# Nanobody recognition of a Tannerella forsythia CRISPR-associated protein

The target was a CRISPR-associated protein from Tannerella forsythia, or possibly one domain of it.

Target sequence: MLINLSNHPFPEWSERQKKEAWRLFGEVEDWHFPPIDPESTASEIEKLAEDYFQKLAVRIASIPDVAIHLMGEMTFSFALLKKLQESKIDCYASTANRNVNILASGEKVVRFDFVKFRKYG

Starting nanobody: QVQLVESGGGLVQPGGSLRLSCVASGFTIGPDILLTLGWFRQAPGKEREGLSLIFVQLGGKTSYSDSVKGRFTISRDNAKNTVYLQMNSLKPEDTAVYYCVAIFTRNSRRNVYWGQGTQVTVSS

Backbone model:
């Protein structure tokens, strides 16, 4: 099972990303990535990361094979990642190619094409 | 073989307290294994839900579900593989079979062992 804790819910993933997730992890369970107030203190972010860690740990405790897809605001994500890794929970991010197309109008359209899940180190 | 023996269940009135205990035995911990002890419960017609964990090798760090945080306290006897659940301010919705769990994590894989369960009934 893959728990998706990111700003991109599973239904919005490309077919390539959905198939790769199923191949590597099986089913995907969406979790809402919390809104991170830009005025929040480091202590408030640490507390929020601890709250999420406790919920995740209890949710996955009985699941033999589980990983966390963790992508979003960097300070929260890093605080949570440290807690998950201490508990031997594998975490992944998605990689993508950044493709830029210039329309006849001169407007730039940027597309991110999924490449792979990369395990955090 | 891994054995988990729960005790301390019973009938209690709303607002009351119970203390569950669980003795875990029959295993050895290798250098690559993270042992987690904890409590789950299952109400009639519901899925088994996690309540609280204690991470033995991470300094006894604890985790709680939102449903019990502030009311339930997990603790461990450092000299024994005995885990406790202090349950305060009990409500009728806490009525369930309570299971002790031992979780052995190696290379991000979990092996889960369950106790037989102890009934907790919160009723007038």
């Amino acid at each position: 099972m893959l728990i998706n804790l990111s700003n991109h819910p599973f239904p919005e993933w490309s077919e390539r990303q959905k198939k790769e997730a199923w191949r590597l992890f099986g089913e995907v369970e969406d979790w809402h990535f919390p809104p991170i107030d830009p005025e929040s203190t480091a202590s408030e972010i640490e507390k929020l990361a601890e709250d999420y860690f406790q919920k995740l740990a209890v949710r996955i405790a009985s699941i033999p094979d589980v990983a966390i897809h963790l992508m979003g605001e960097m300070t929260f994500s890093f605080a949570l990642l440290k807690k998950l890794q201490e508990s031997k929970i594998d975490c992944y991010a998605s990689t993508a190619n950044r493709n830029v197309n210039i329309l006849a109008s001169g407007e730039k359209v940027v597309r991110f094409d999924f490449v792979k899940f990369r395990k955090y180190g | 073989q891994v054995q988990l023996v729960e005790s301390g269940g019973g009938l209690v009135q709303p607002g009351g307290s119970l203390r569950l205990s669980c003795v875990a035995s029959g295993f050895t911990i290798g250098p690559d294994i993270l042992l987690t002890l904890g409590w789950f419960r299952q109400a009639p017609g519901k899925e088994r839900e996690g309540l609280s964990l204690i991470f033995v090798q991470l300094g006894g760090k604890t985790s709680y579900s939102d449903s019990v945080k502030g009311r339930f306290t997990i603790s461990r006897d450092n000299a024994k593989n005995t885990v406790y659940l202090q349950m305060n301010s009990l409500k009728p919705e806490d009525t369930a079979v309570y299971y002790c769990v031992a979780i052995f994590t190696r290379n991000s894989r979990r092996n889960v062992y369950w106790g037989q369960g102890t009934q907790v009934t919160v009723s007038s």

The site spanned two target helices, with residues from E50 to A61 and from K83 to S87, and the loops and short strand segment that follow them. It combined nonpolar residues such as F53, A57 and V58 with acidic ones such as E50, D65 and D90. Numbering is sequential along each chain.

All structures and effects on binding were computed, and none was tested by experiment. Every swap was made in the binder, with the starting design as the first running best.

## Trial 1: L53Y/V112Q

Under L53Y/V112Q, predicted affinity moved sharply downward. L53 in CDR2 had rested on target A57, V58 and A61, and V112 in CDR3 on target S62. The variant could not be placed reliably. Tyrosine may have crowded the helix, but neither swap was tried alone.

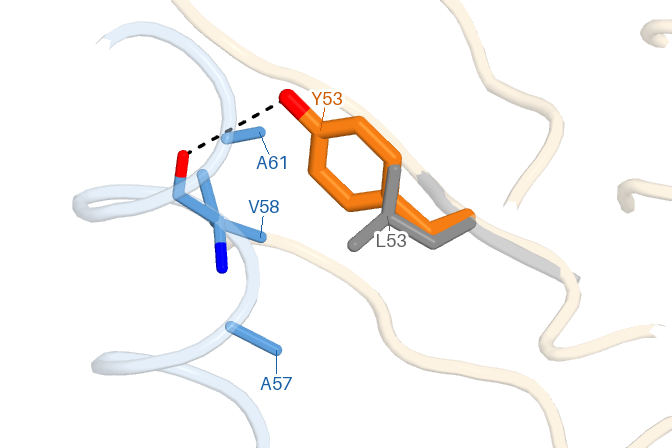
L53Y beside target A57, V58 and A61, with the old side chain gray, the new one orange and target residues blue. Each close-up shows one of several predicted models, with close polar atoms joined by dashes; some don't hold up in repeat predictions, and the text doesn't count them.

## Trial 2: S108K

The S108K change seemed to hurt predicted binding badly. The CDR3 serine had hydrogen-bonded to target D90 and the K88 backbone. Lysine formed a salt bridge with D90 but approached target K119, so repulsion and lost hydrogen bonding may have outweighed the gain.

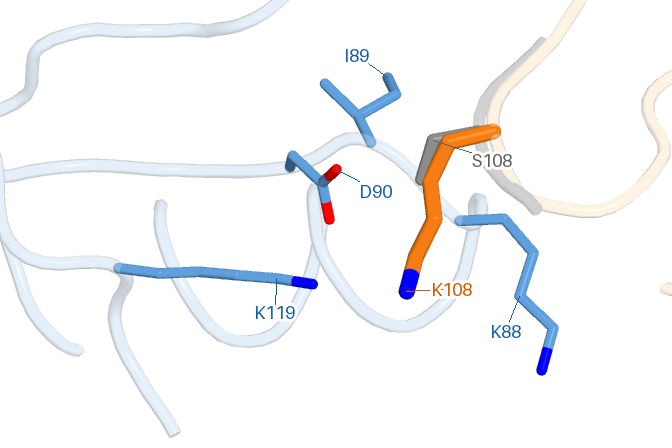
S108K with target K88, I89, D90 and K119.

## Trial 3: R110S

The binder was changed by R110S, and severe impairment of modeled binding followed. In CDR3, arginine had lain against target I60, A61, I63 and P64, with a backbone hydrogen bond to P64. Serine gave no dependable pose, perhaps because it was too short to span this surface.

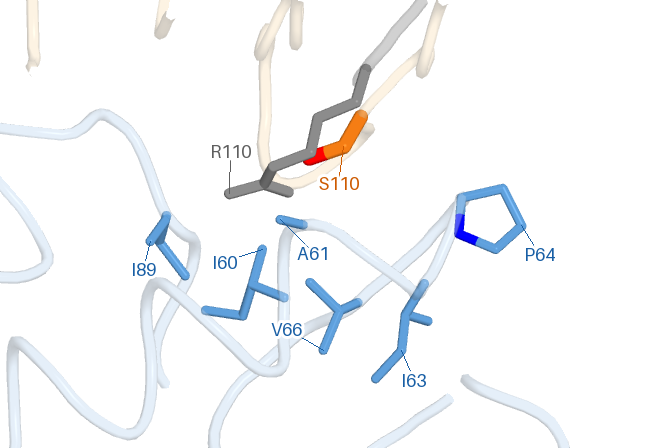
R110S with target I60, A61, I63, P64, V66 and I89.

## Trial 4: K61D/R109Y

Modeling suggested that K61D/R109Y hindered recognition. K61 in CDR2 had paired with target E50 and touched target F53, whereas aspartate held no lasting contact. Y109 in CDR3 lay against target P64 and D65 without arginine's salt bridge to D65. Losing both charge pairs was a plausible cause.

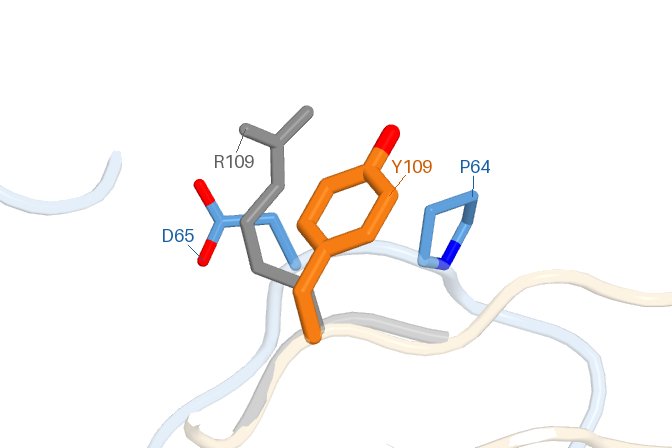
R109Y with target P64 and D65.

## Trial 5: T62H/I103Y

The T62H/I103Y mutant looked like a long step backward in the predictions. T62 had only grazed target Q54, while I103 had sat against target A61. No reliable complex emerged. An aromatic ring may have been too large beside A61, though the histidine could also have contributed.

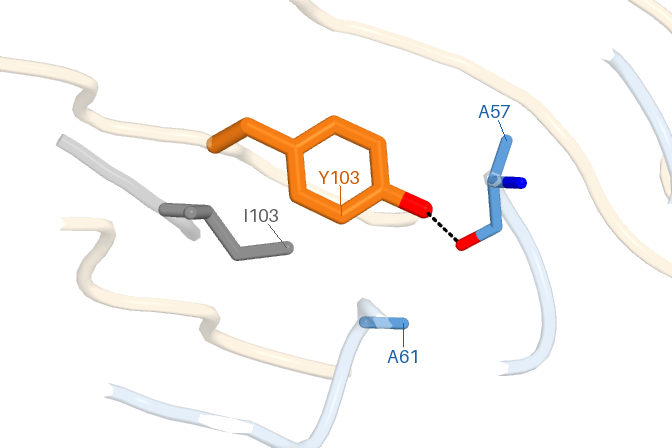
I103Y with target A57 and A61.

## Trial 6: S108G/R109Q

Under S108G/R109Q, computed affinity fell steeply. Glycine gave up the hydrogen bonds to target K88 and D90, and glutamine the salt bridge to target D65. Binder R110 also lost contact with target A61 and I63, suggesting that this stretch of CDR3 had loosened.

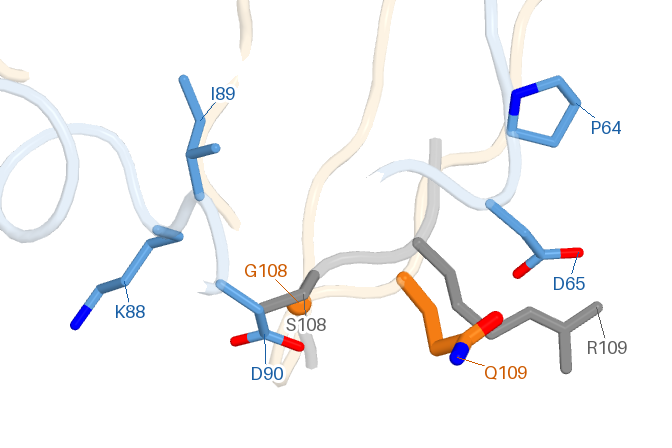
S108G/R109Q with target P64, D65, K88, I89 and D90.

## Trial 7: L34D/L53Y/T62S

The L34D/L53Y/T62S change appeared to do great harm to predicted binding. L34 in CDR1 had covered target S87 and K88, L53 had met the patch around target A57, and T62 had made little contact. As in the earlier trial containing L53Y, no trustworthy pose resulted, which cast suspicion on tyrosine without isolating it.

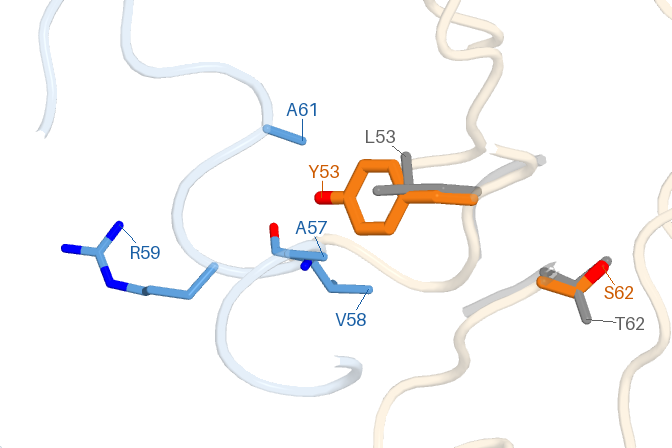
L53Y/T62S, laid onto the earlier design's pose, with target A57, V58, R59 and A61.

## Trial 8: R110M

The binder received R110M, and the predicted result was severe impairment. Arginine's contacts around target I60 to P64 gave way to an uncertain pose. Methionine is long but nonpolar, so reach alone seemed insufficient here.

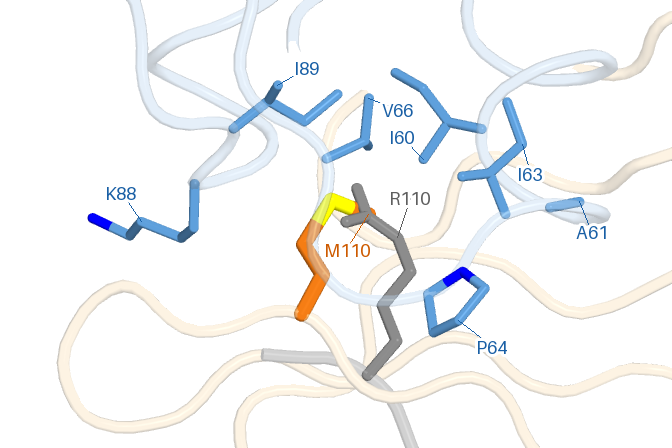
R110M with target I60, A61, I63, P64, V66, K88 and I89.

## Trial 9: S108F

The model indicated that S108F hindered recognition. Phenylalanine spread over target K88, I89 and D90, but serine's hydrogen bonds disappeared, as did one between binder K69 and target Q54. The added packing apparently did not repay the polar losses.

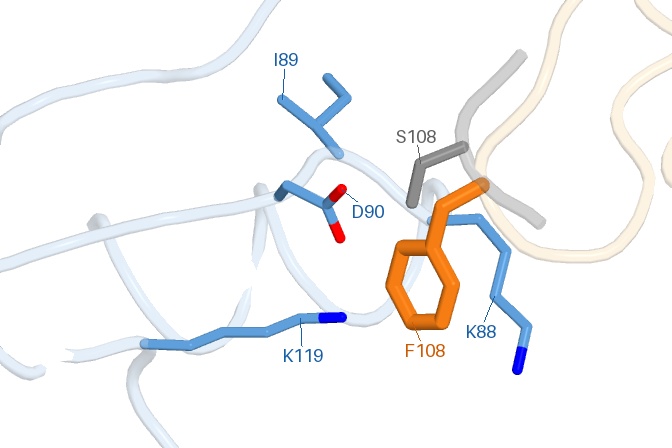
S108F with target K88, I89, D90 and K119.

## Trial 10: K61R/S108V/R109Y

The K61R/S108V/R109Y mutant looked like a major setback for predicted binding. R61 formed salt bridges with both target E50 and E86. However, V108 merely leaned on target D90, and Y109 lost hold of target D65. The CDR3 losses probably dominated.

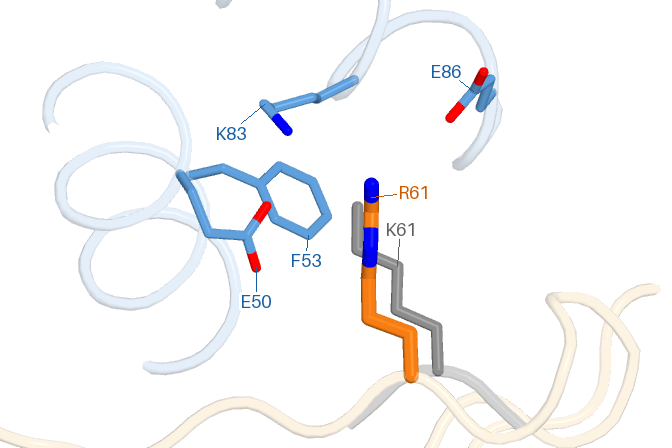
K61R with target E50, F53, K83 and E86.

## Trial 11: L58W

Under L58W, expected affinity dropped sharply. In CDR2, tryptophan kept leucine's contacts with target E86 and S87 and added target F53, while binder R110 lost target I63. These small differences did not explain so large a decline.

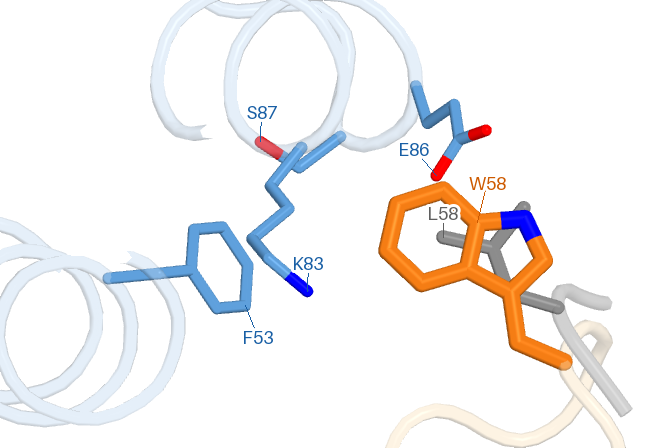
L58W with target F53, K83, E86 and S87.

## Trial 12: L34Y/T62D/R109K

The L34Y/T62D/R109K change seemed to hurt modeled binding greatly. Y34 hydrogen-bonded to target K88 but left target S87, and D62 found no stable partner. K109 touched target D65 without a salt bridge, so conserving the charge had not conserved the interaction. Each swap's share remained unresolved.

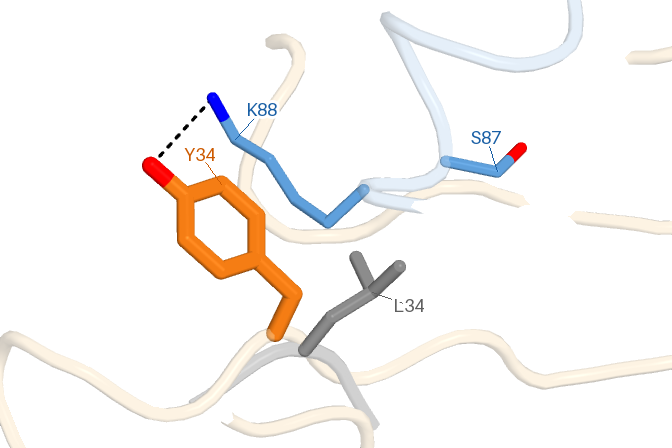
L34Y with target S87 and K88.

## Trial 13: L53I/K61R

The binder was changed by L53I/K61R, and enhanced binding was predicted. I53 retained only target A57 of leucine's three partners. R61, like lysine, paired with target E50 and lay on target F53, near the like charge of K83. Binder F55 gained target S87, while binder D66 lost target K55. The contacts offered no clear explanation. Both swaps entered the running best.

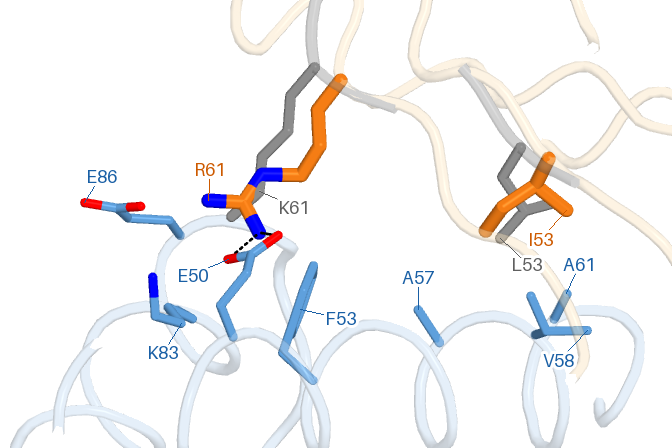
L53I/K61R with target E50, F53, A57, V58, A61, K83 and E86.

## Trial 14: R61F/T105V

Modeling suggested that R61F/T105V strongly hindered recognition. The variant had no well-defined pose. T105 had only brushed target S87 and K88, so removal of the R61 salt bridge to target E50 was the likelier, though unproven, cause.

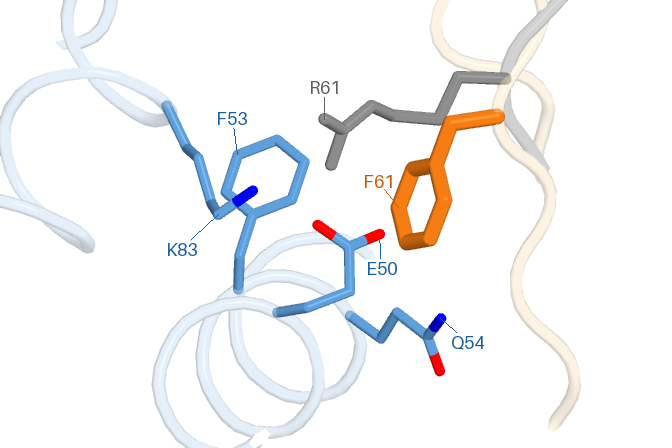
R61F with target E50, F53, Q54 and K83.

## Trial 15: I53L/F55W/R110N

The I53L/F55W/R110N mutant looked like an improvement in predicted binding. Restored L53 regained target V58 and A61, and W55 kept target F53 while exchanging S87 for A57. N110 replaced arginine's packing with hydrogen bonds to the target backbone at I60 and I63, preserving the bond to P64.

Binder S63 and Y64 also gained hydrogen bonds to target Q54, and binder S108 traded one with target D90 for one with target V66. Fuller helix coverage and backbone recognition may both have helped. All three swaps were carried forward.

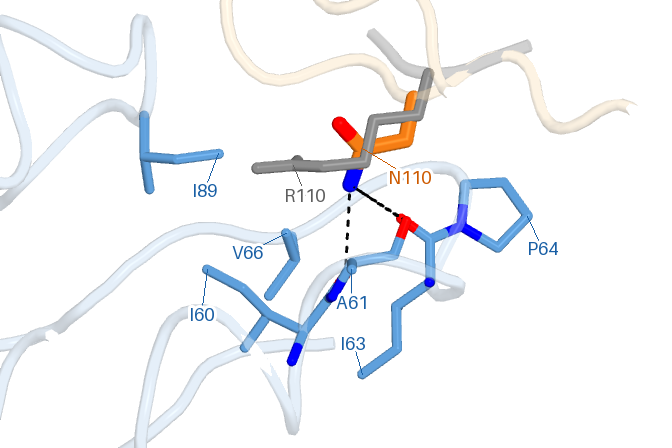
R110N with target I60, A61, I63, P64, V66 and I89.

## Trial 16: N107Y/R109Y

Under N107Y/R109Y, predicted affinity moved far downward. Position 107 stayed at the fringe of target K88 and D90. Y109 replaced the salt bridge to target D65 with packing against P64 and D65, and binder S108 lost its backbone bond to target V66. Those polar losses probably mattered most.

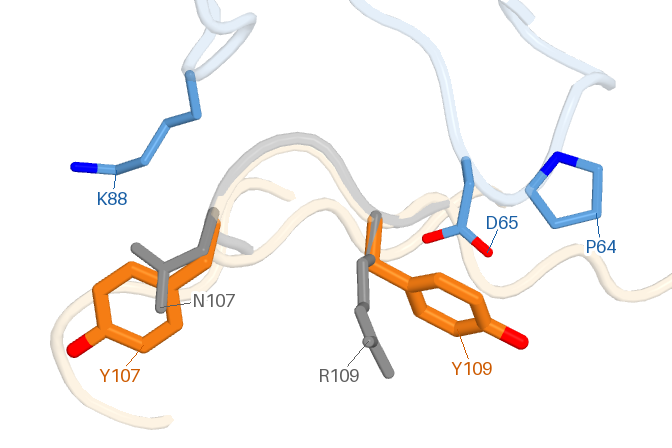
N107Y/R109Y with target P64, D65 and K88.

## Trial 17: G30P

The G30P change seemed to help computed binding. Neither residue made sustained contact with the target, so contacts did not account for the gain. Proline restricts backbone motion and may have steadied CDR1. The swap joined the running best.

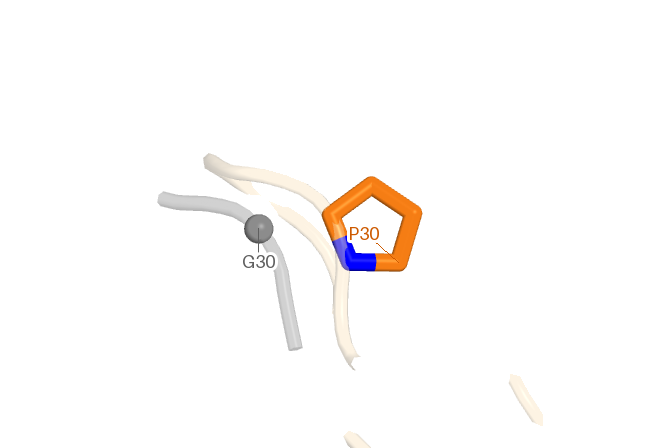
G30P, with no target residue near enough to draw.

## Trial 18: L34F/N110S

The binder received L34F/N110S, and modeled binding was heavily impaired. L34 had rested on target S87 and K88, and N110 had bonded to the target backbone at I60, A61, I63 and P64. No credible pose remained. This echoed the earlier serine at 110, although phenylalanine may have shared the blame.

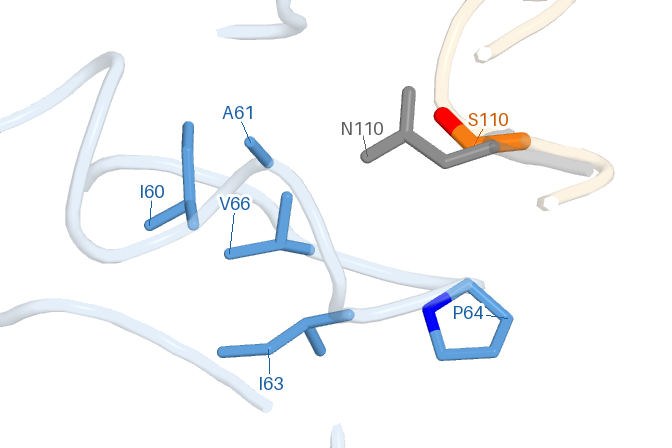
N110S with target I60, A61, I63, P64 and V66.

## The final design: G30P/F55W/K61R/R110N

The overall best came from trial 17. It was predicted to bind far better than the start, with a confidently modeled interface.

Final sequence: QVQLVESGGGLVQPGGSLRLSCVASGFTIPPDILLTLGWFRQAPGKEREGLSLIWVQLGGRTSYSDSVKGRFTISRDNAKNTVYLQMNSLKPEDTAVYYCVAIFTRNSRNNVYWGQGTQVTVSS

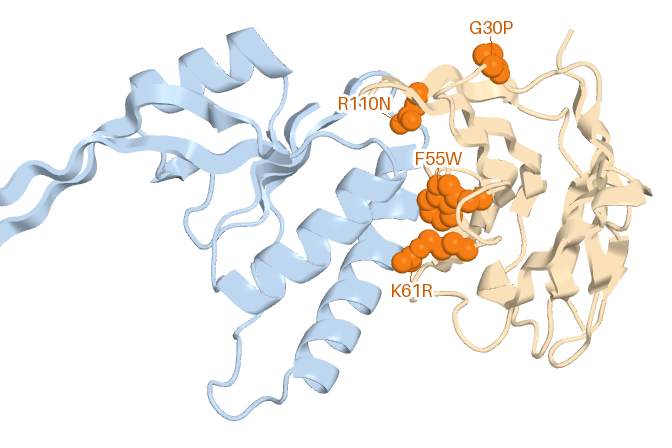
The final complex, with the target pale blue, the binder pale orange and side chains that differ from the start as orange spheres.

## What this target wants from a binder

Along the target helix bearing F53, A57, V58 and A61, the predictions favored nonpolar cover from binder L53, W55 and I103, while binder L34 covered target S87 and K88. They also favored positive partners for the target's acids: binder R61 for E50, K69 for D51 and R109 for D65.

In CDR3, they favored compact hydrogen-bonding residues against the target backbone, namely serine at 108 and asparagine at 110. Away from the interface, proline was preferred at binder position 30. Support for W55, R61 and N110 came only from combined swaps.

The predictions argued against serine or methionine at binder position 110, tryptophan at 58 and replacement of S108. Combined swaps also cautioned against replacing L34 or R109, removing the positive charge at 61, or placing tyrosine at 53 or 103. Extra bulk was a poor substitute for an existing hydrogen bond or salt bridge.